Designing a nanobody against a helicase associated domain

The target is a helicase associated domain-containing protein from Ohtaekwangia sp., and the sequence used may be just one domain of it. The binder is a nanobody, an antibody domain with three binding loops, CDR1 to CDR3, set on a framework.

Target sequence: QLLTKIGLNLSFSFQNVWTEKFQELVTFKKKFGHLQIPTTTTEYRPLHTWAKHQREAYHAGSISKDRYDLLDGIGFNWNPPTGRRKLKK

Starting nanobody: EVQLVESGGGVVQPGGSLRLSCVASRIIVSLTMMAWYRQTPGNQRDWLATILVNGDTVYADSVKGRFTVSRDNAKNTVYLQMNSLRPEDTALYYCRDLNNGYWGQGTLVTVSS

Folding the sequences together gives this model.
Amino acid sequence: QLLTKIGLNLSFSFQNVWTEKFQELVTFKKKFGHLQIPTTTTEYRPLHTWAKHQREAYHAGSISKDRYDLLDGIGFNWNPPTGRRKLKK
Amino acid sequence: EVQLVESGGGVVQPGGSLRLSCVASRIIVSLTMMAWYRQTPGNQRDWLATILVNGDTVYADSVKGRFTVSRDNAKNTVYLQMNSLRPEDTALYYCRDLNNGYWGQGTLVTVSS
Repeated sequence: QLLTKIGLNLSFSFQNVWTEKFQELVTFKKKFGHLQIPTTTTEYRPLHTWAKHQREAYHAGSISKDRYDLLDGIGFNWNPPTGRRKLKK
Repeated sequence: EVQLVESGGGVVQPGGSLRLSCVASRIIVSLTMMAWYRQTPGNQRDWLATILVNGDTVYADSVKGRFTVSRDNAKNTVYLQMNSLRPEDTALYYCRDLNNGYWGQGTLVTVSS
């Protein structure tokens, strides 16, 4: 019973967490007009890390079509410049 | 047992408006992400709009400013208001429960002069 509940809850829980983070991303875009999430404030660090994980999933070919479509549809940047590349040169 | 039933499709002239409805049973539309997609023959289904659990809405660029997704929780129904319709909006329109993966059967919208 617990294992079945854990299995169902894990699937449902991952979707709930993803949905909450996507909702945070939408809120960020509505507030700031862009999706360049800063790392300089503690408030947005978890969202920045989550966005990085979505990019990693995309480049690894493991992101679901549903999640890709939602992120791409709000203008998510799958290939942001790194700080090193912008610093030059 | 989950059913999503779209309605409101039809034939409309360019510049016209339609409102699509999606009545859900055996899920609660306010507890899941609900979305609208459309499909033309020979193509994958294209995402159009989503209403999130908290009520926020997001739109694909192709429909932003023309389409509005909303819901009526008392009727367990999601809507797509489509304004300023164009011939390229002609498609089969689907409602979807994104969290659980359920699809409706679709309703046809034809924009033709």

Residues are numbered sequentially along each chain, not by an antibody scheme. The site is a helical surface formed by parts of the target's Phe12 to Lys30 and Lys65 to Ile74 stretches. It mixes hydrophobic residues, such as Phe22, Val26, Leu70 and Ile74, with polar and charged ones, such as Gln15, Thr19, Lys30 and Asp66.

Every structure and binding outcome here is a computer prediction, not a measurement. Each variant is made from and compared with the current lead, the best design so far, beginning with the starting nanobody.

1. What do p.Met33Leu and p.Asn99Val do together? The binder's Met33, in CDR1, rests against the target's Thr19 and Phe22, while Asn99, in CDR3, only grazes Gln15, Asn16 and Thr19. The variant is predicted to bind about as tightly as the current lead, which stays. Leu33 keeps Thr19 but loses Phe22, Val99 just brushes Thr19, and the binder's Arg45 loses a backbone hydrogen bond to the target's Lys65. Leucine seems to preserve enough of methionine's hydrophobic character.

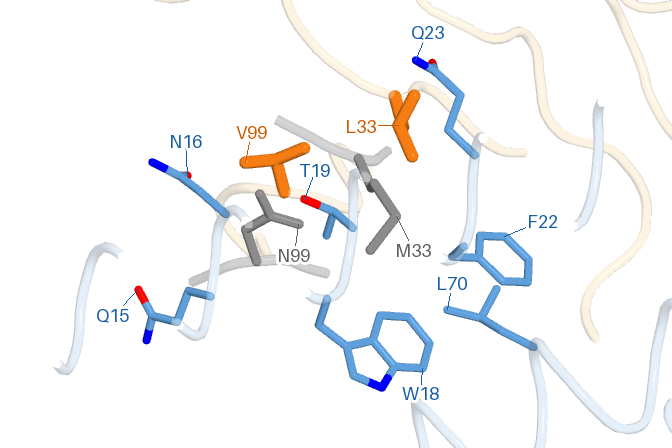
Replacements p.Met33Leu and p.Asn99Val near the target's Thr19 and Phe22, with old side chains in gray, new ones in orange and target residues in blue. The close-ups each come from a single predicted structure, whose polar contacts are dashed; the discussion ignores those that don't recur across predictions.

2. How does the nanobody respond to p.Met33His with p.Leu98Thr? Met33 lies on the target's Thr19 and Phe22, and Leu98, in CDR3, meets its Leu70. This variant is predicted to bind much more weakly and is dropped. It has no reliable modelled placement on the target. Making both hydrophobic side chains more polar may undermine the packing, though their separate effects are unknown.

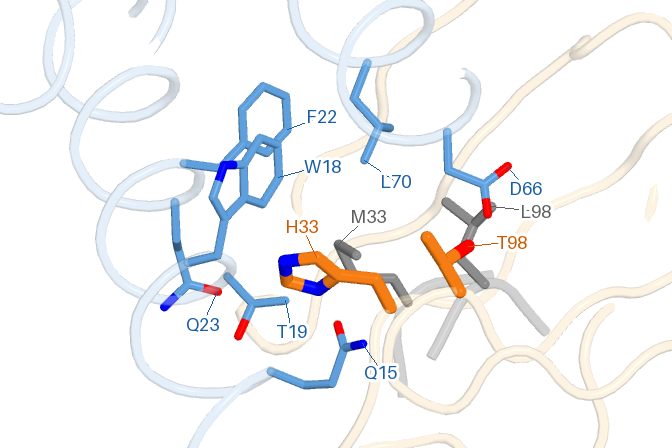
Replacements p.Met33His and p.Leu98Thr, with target residues including Thr19, Phe22 and Leu70.

3. What follows from p.Tyr59His alone? The binder's Tyr59, in CDR2, makes only glancing contact with the target's Gly73. Weaker binding is predicted, so tyrosine stays. His59 is just as peripheral, and the binder's Asn99 even gains a hydrogen bond to the target's Thr19. The contacts do not explain this result.

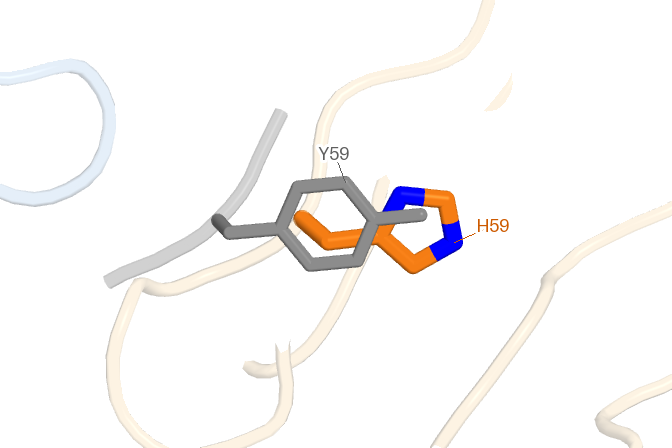
Replacement p.Tyr59His, with no target residue close enough to be drawn.

4. What is the effect of p.Arg96Lys with p.Asn99Thr? In CDR3, Arg96 forms a salt bridge with the target's Asp66, and Asn99 skims Gln15, Asn16 and Thr19. The pair is predicted to bind more weakly and is not kept. Lys96 retains the salt bridge and Thr99 has the same faint contacts, leaving no evident cause. Conserving a charge pair does not guarantee the same outcome.

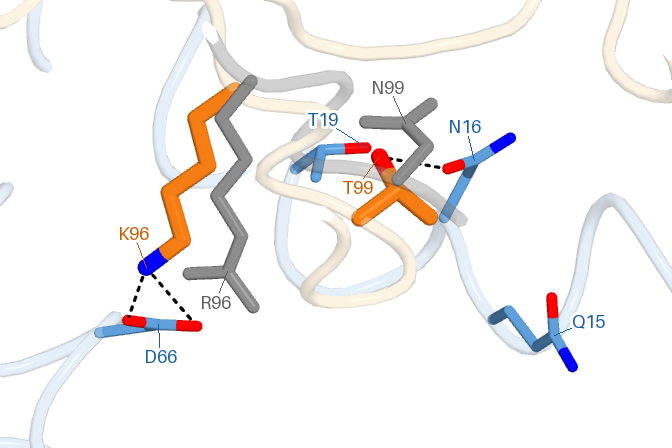
Replacements p.Arg96Lys and p.Asn99Thr beside the target's Gln15, Asn16, Thr19 and Asp66.

5. Where do p.Val53Ser and p.Asp56Ile take the design? Both are in CDR2, where Val53 lightly touches the target's Gln23 and Asp56 forms a salt bridge with its Lys30. Predicted binding is essentially unchanged, and the current lead stands. Ser53 hydrogen-bonds to Gln23, including through the backbone, and Ile56 lies against Thr27 and Lys30. The nanobody also shifts: its Trp47 trades the target's Leu70 for Ile74, its Val58 leaves Ile74, and its Arg45 loses the bond to Lys65. Gains and losses may cancel.

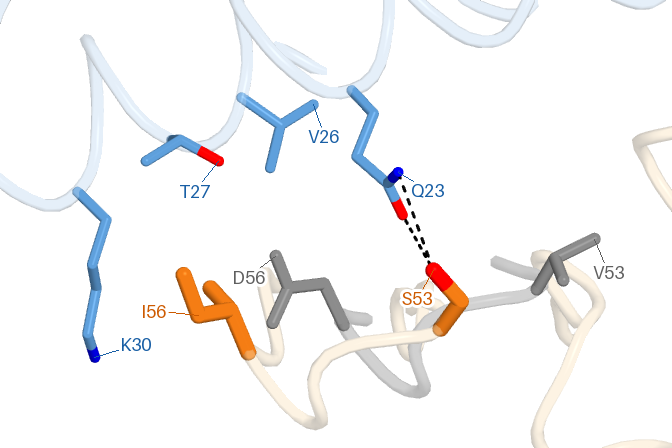
Replacements p.Val53Ser and p.Asp56Ile with the target's Gln23, Val26, Thr27 and Lys30.

6. What happens with p.Leu52Tyr? The binder's Leu52, in CDR2, nestles against the target's Phe22, Gln23 and Val26. With tyrosine there, the nanobody is predicted to bind far more weakly, so leucine remains. No dependable binding arrangement emerges. A large ring tipped with a hydroxyl probably fits poorly in the space that leucine fills.

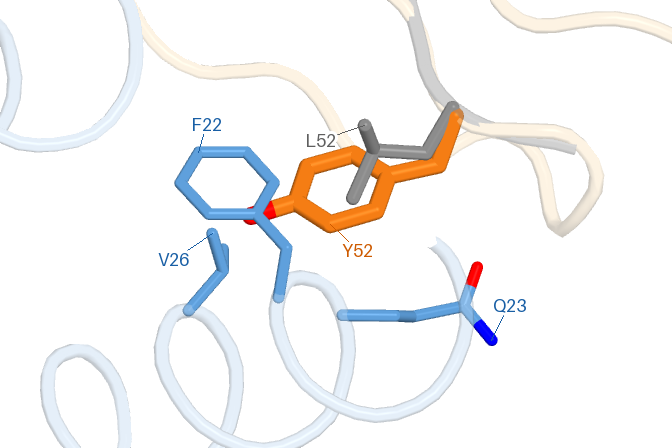
Replacement p.Leu52Tyr laid onto the earlier design's pose, beside the target's Phe22, Gln23 and Val26.

7. How do p.Leu52Asn and p.Tyr59His fare as a pair? Leu52 contacts the target's Phe22, Gln23 and Val26, whereas Tyr59 hardly reaches Gly73. The variant is predicted to bind much more weakly, with no trustworthy pose, and is set aside. Since p.Tyr59His alone has a smaller cost, Asn52 probably adds to the loss. Asparagine is near leucine in size, but its polar amide is a poor partner for hydrophobic side chains.

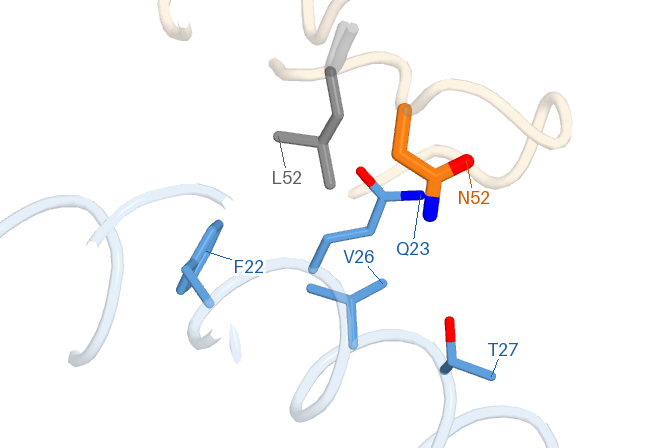
Replacement p.Leu52Asn with the target's Phe22, Gln23, Val26 and Thr27.

8. What does p.Leu98Ser do on its own? The binder's Leu98 leans on the target's Leu70. The prediction is for binding about as tight as before, and the current lead is retained. Ser98 makes no lasting contact with the target, and the nanobody settles into a shifted position. That adjustment may compensate, or leucine may contribute little in this design.

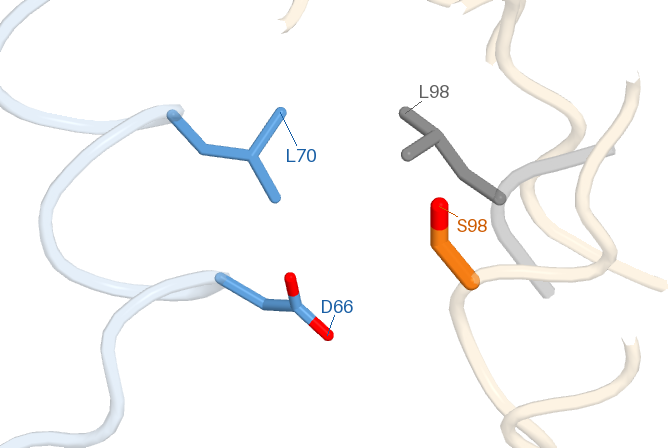
Replacement p.Leu98Ser near the target's Asp66 and Leu70.

9. What comes of combining p.Leu52Val and p.Arg96Trp? Leu52 sits against the target's Phe22, Gln23 and Val26, and Arg96 pairs with its Asp66. This combination is predicted to bind more weakly and goes no further. Val52 keeps Gln23 and Val26 but misses Phe22, and Trp96 only brushes Asp66, although the binder's Asn54 gains a hydrogen bond to the target's Thr27. The shorter side chain at 52 or the bulky ring at 96 could be responsible.

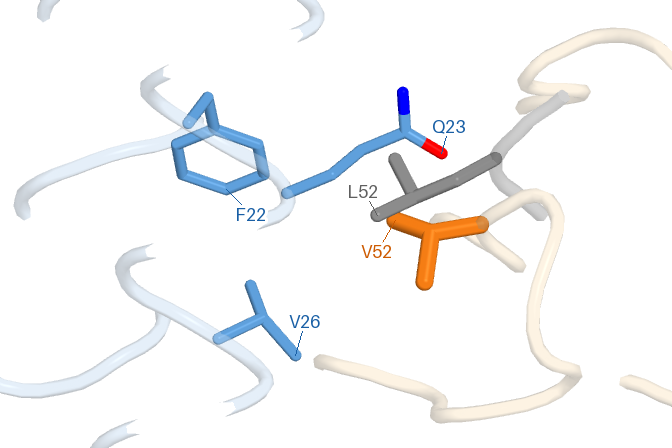
Replacement p.Leu52Val beside the target's Phe22, Gln23 and Val26.

10. What if p.Asp56Ile is paired with p.Arg96Thr? The binder's Asp56 and Arg96 form salt bridges with the target's Lys30 and Asp66, respectively. The variant is predicted to bind more tightly and becomes the current lead, carrying both replacements forward. Ile56 lies against Val26 and Lys30, whose long hydrocarbon stem can suit a nonpolar neighbor, while Thr96 has no consistent target contact. The binder's framework Arg45 now pairs with Asp66, its Asn54 hydrogen-bonds to Thr27, and its Leu98 makes a backbone hydrogen bond to Gln15. These contacts may outweigh the original salt bridges, but neither replacement can be credited alone.

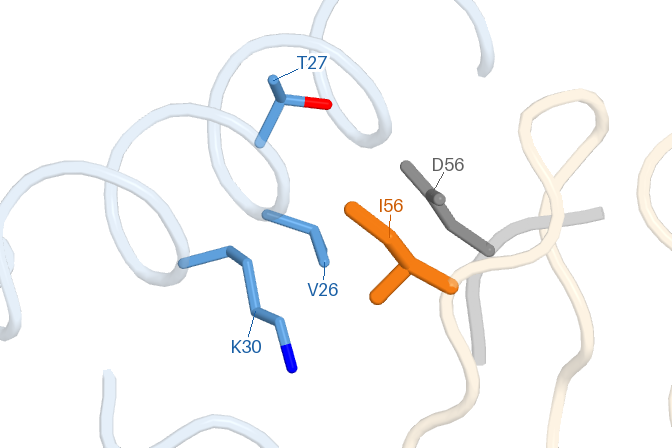
Replacement p.Asp56Ile with the target's Val26, Thr27 and Lys30.

11. How does p.Leu52Ser affect this design? In the current lead, Leu52 presses against the target's Gln23 and Val26. Far weaker binding is predicted, and the replacement is discarded. The variant cannot be placed on the target with confidence. Small, polar serine probably leaves uncovered the surface that leucine buries.

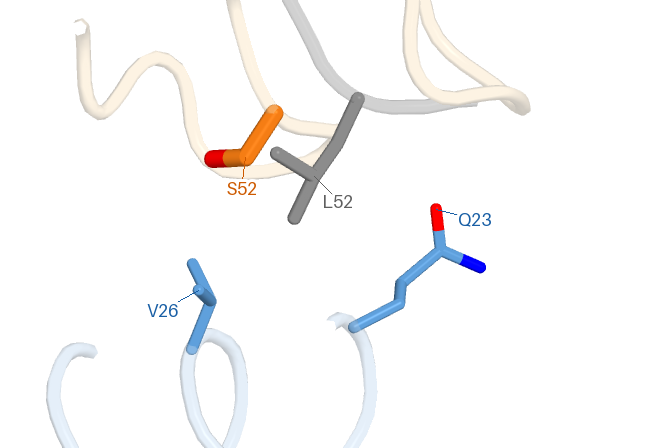
Replacement p.Leu52Ser next to the target's Gln23 and Val26.

12. What is the result of p.Met33Thr with p.Leu98Ser? Met33 now touches the target's Thr19, Phe22 and Gln23, while Leu98 contacts Leu70 and makes its backbone bond to Gln15. The nanobody is predicted to bind much more weakly, so neither replacement is kept. No convincing pose is found. The earlier tolerance of Ser98 casts suspicion on short, polar Thr33, but that was a different lead, and position 98 may matter more here.

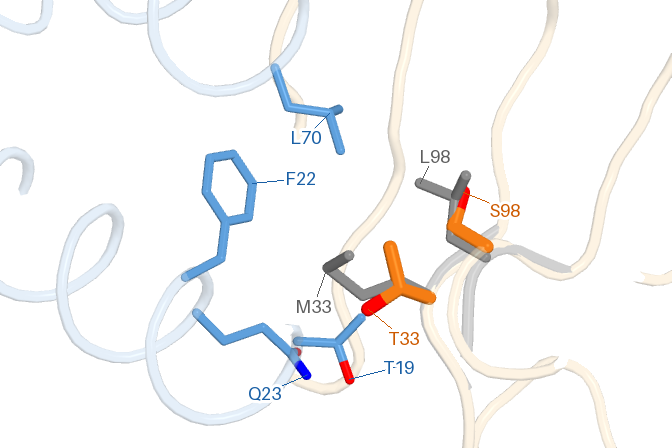
Replacements p.Met33Thr and p.Leu98Ser laid onto the earlier design's pose, with the target's Thr19, Phe22, Gln23 and Leu70.

13. What do p.Thr50Ala and p.Ile56Val bring? In CDR2, Thr50 now only grazes the target's Leu70, and Ile56 rests on Val26 and Lys30. The variant is predicted to bind about equally well, leaving the current lead in place. Ala50 has no stable contact, Val56 keeps isoleucine's partners, and the binder's Asn99 stops packing against the target's Thr19. Thr50 appears to contribute little here, and valine seems large enough at 56.

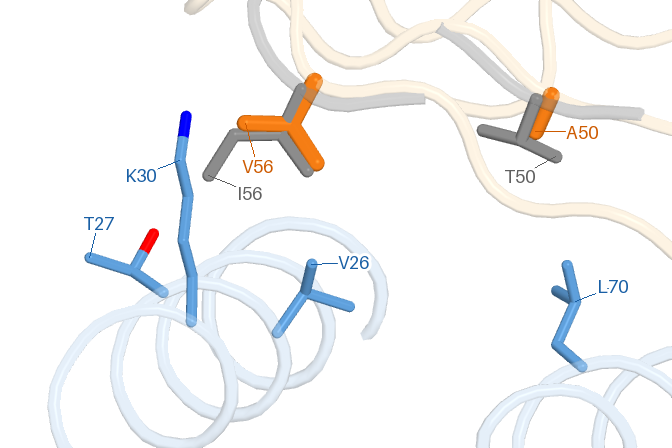
Replacements p.Thr50Ala and p.Ile56Val with the target's Val26, Thr27, Lys30 and Leu70.

14. How does the design respond to p.Leu98Phe with p.Asn99Thr? Leu98 touches the target's Leu70 and makes a backbone bond to Gln15, while Asn99 hydrogen-bonds to Asn16 and Thr19 and rests against the latter. Tighter binding is predicted, and this variant takes over as the current lead. Phe98 keeps the backbone bond and spreads across Gln15, Trp18, Thr19, Asp66 and Leu70. Thr99 lies against Asn16 and Thr19, retaining the hydrogen bond to Thr19. The ring plausibly fills space between the target's helices, although its effect is not separated from that of Thr99.

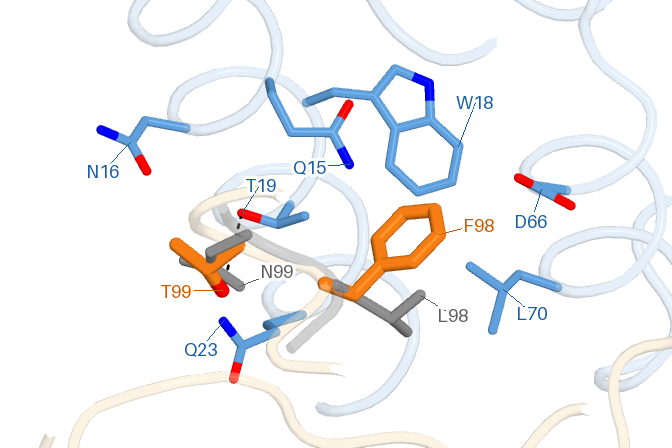
Replacements p.Leu98Phe and p.Asn99Thr among target residues including Gln15, Asn16, Trp18, Thr19, Asp66 and Leu70.

15. What happens when p.Leu52Tyr accompanies p.Asn100Gln? Leu52 meets the target's Gln23 and Val26, and Asn100, in CDR3, lies against its Phe12. This variant is predicted to bind far more weakly and is not adopted. It has no reliable pose, echoing the result for p.Leu52Tyr alone. Tyrosine is therefore the likely cause, and little can be learned about Gln100.

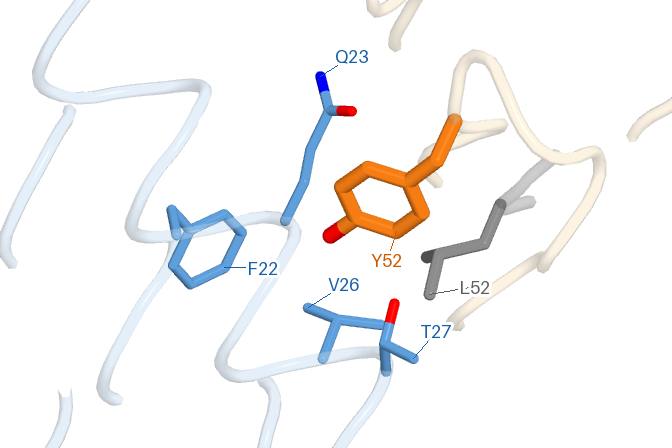
Replacement p.Leu52Tyr with the target's Phe22, Gln23, Val26 and Thr27.

16. What does p.Val58Ile do? The binder's Val58, in CDR2, contacts the target's Ile74. The variant is predicted to bind more tightly and becomes the current lead. Ile58 keeps Ile74 and also reaches Phe22 and Val26. Its extra carbon probably fills this hydrophobic patch more completely, and as the only replacement it can take the credit.

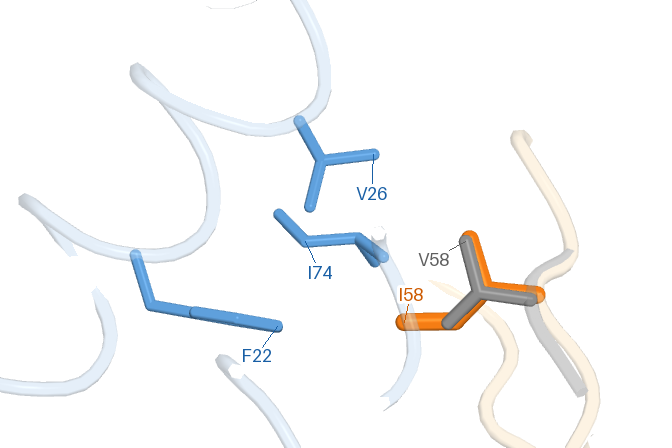
Replacement p.Val58Ile with the target's Phe22, Val26 and Ile74.

The best design overall is variant 16, which carries p.Asp56Ile, p.Val58Ile, p.Arg96Thr, p.Leu98Phe and p.Asn99Thr. It is predicted to bind much more tightly than the starting nanobody, and its interface is modelled with confidence.

Final nanobody: EVQLVESGGGVVQPGGSLRLSCVASRIIVSLTMMAWYRQTPGNQRDWLATILVNGITIYADSVKGRFTVSRDNAKNTVYLQMNSLRPEDTALYYCTDFTNGYWGQGTLVTVSS

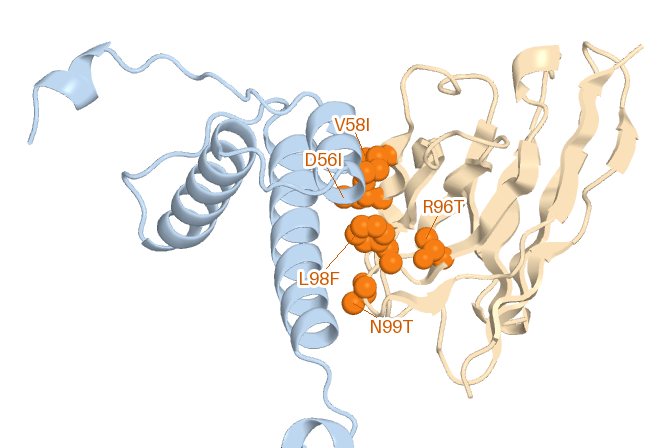
The whole final complex, with the target in pale blue, the binder in pale orange and side chains that differ from the start as orange spheres.

The predictions favor a binder that covers this helical surface with well-fitted hydrophobic side chains. That means leucine at 52 against the target's Gln23 and Val26, isoleucine at 58 against Phe22, Val26 and Ile74, and methionine, or perhaps leucine, at 33 near Thr19 and Phe22. Phenylalanine at 98, reaching Trp18 and Leu70, is favored together with threonine at 99. Isoleucine or valine suits 56, beside Lys30, in designs with threonine at 96.

Around these, the favored design has framework Trp47 against the target's Asp69, Leu70 and Gly73, and polar links from its Arg45 to Lys65 and Asp66, Asn54 to Thr27, and Thr99 to Thr19. The starting salt bridges from 56 and 96 need not be preserved. The predictions argue most strongly against tyrosine or small polar residues at 52. They also disfavor histidine at 59, and polar replacements at 33 and 98 made together.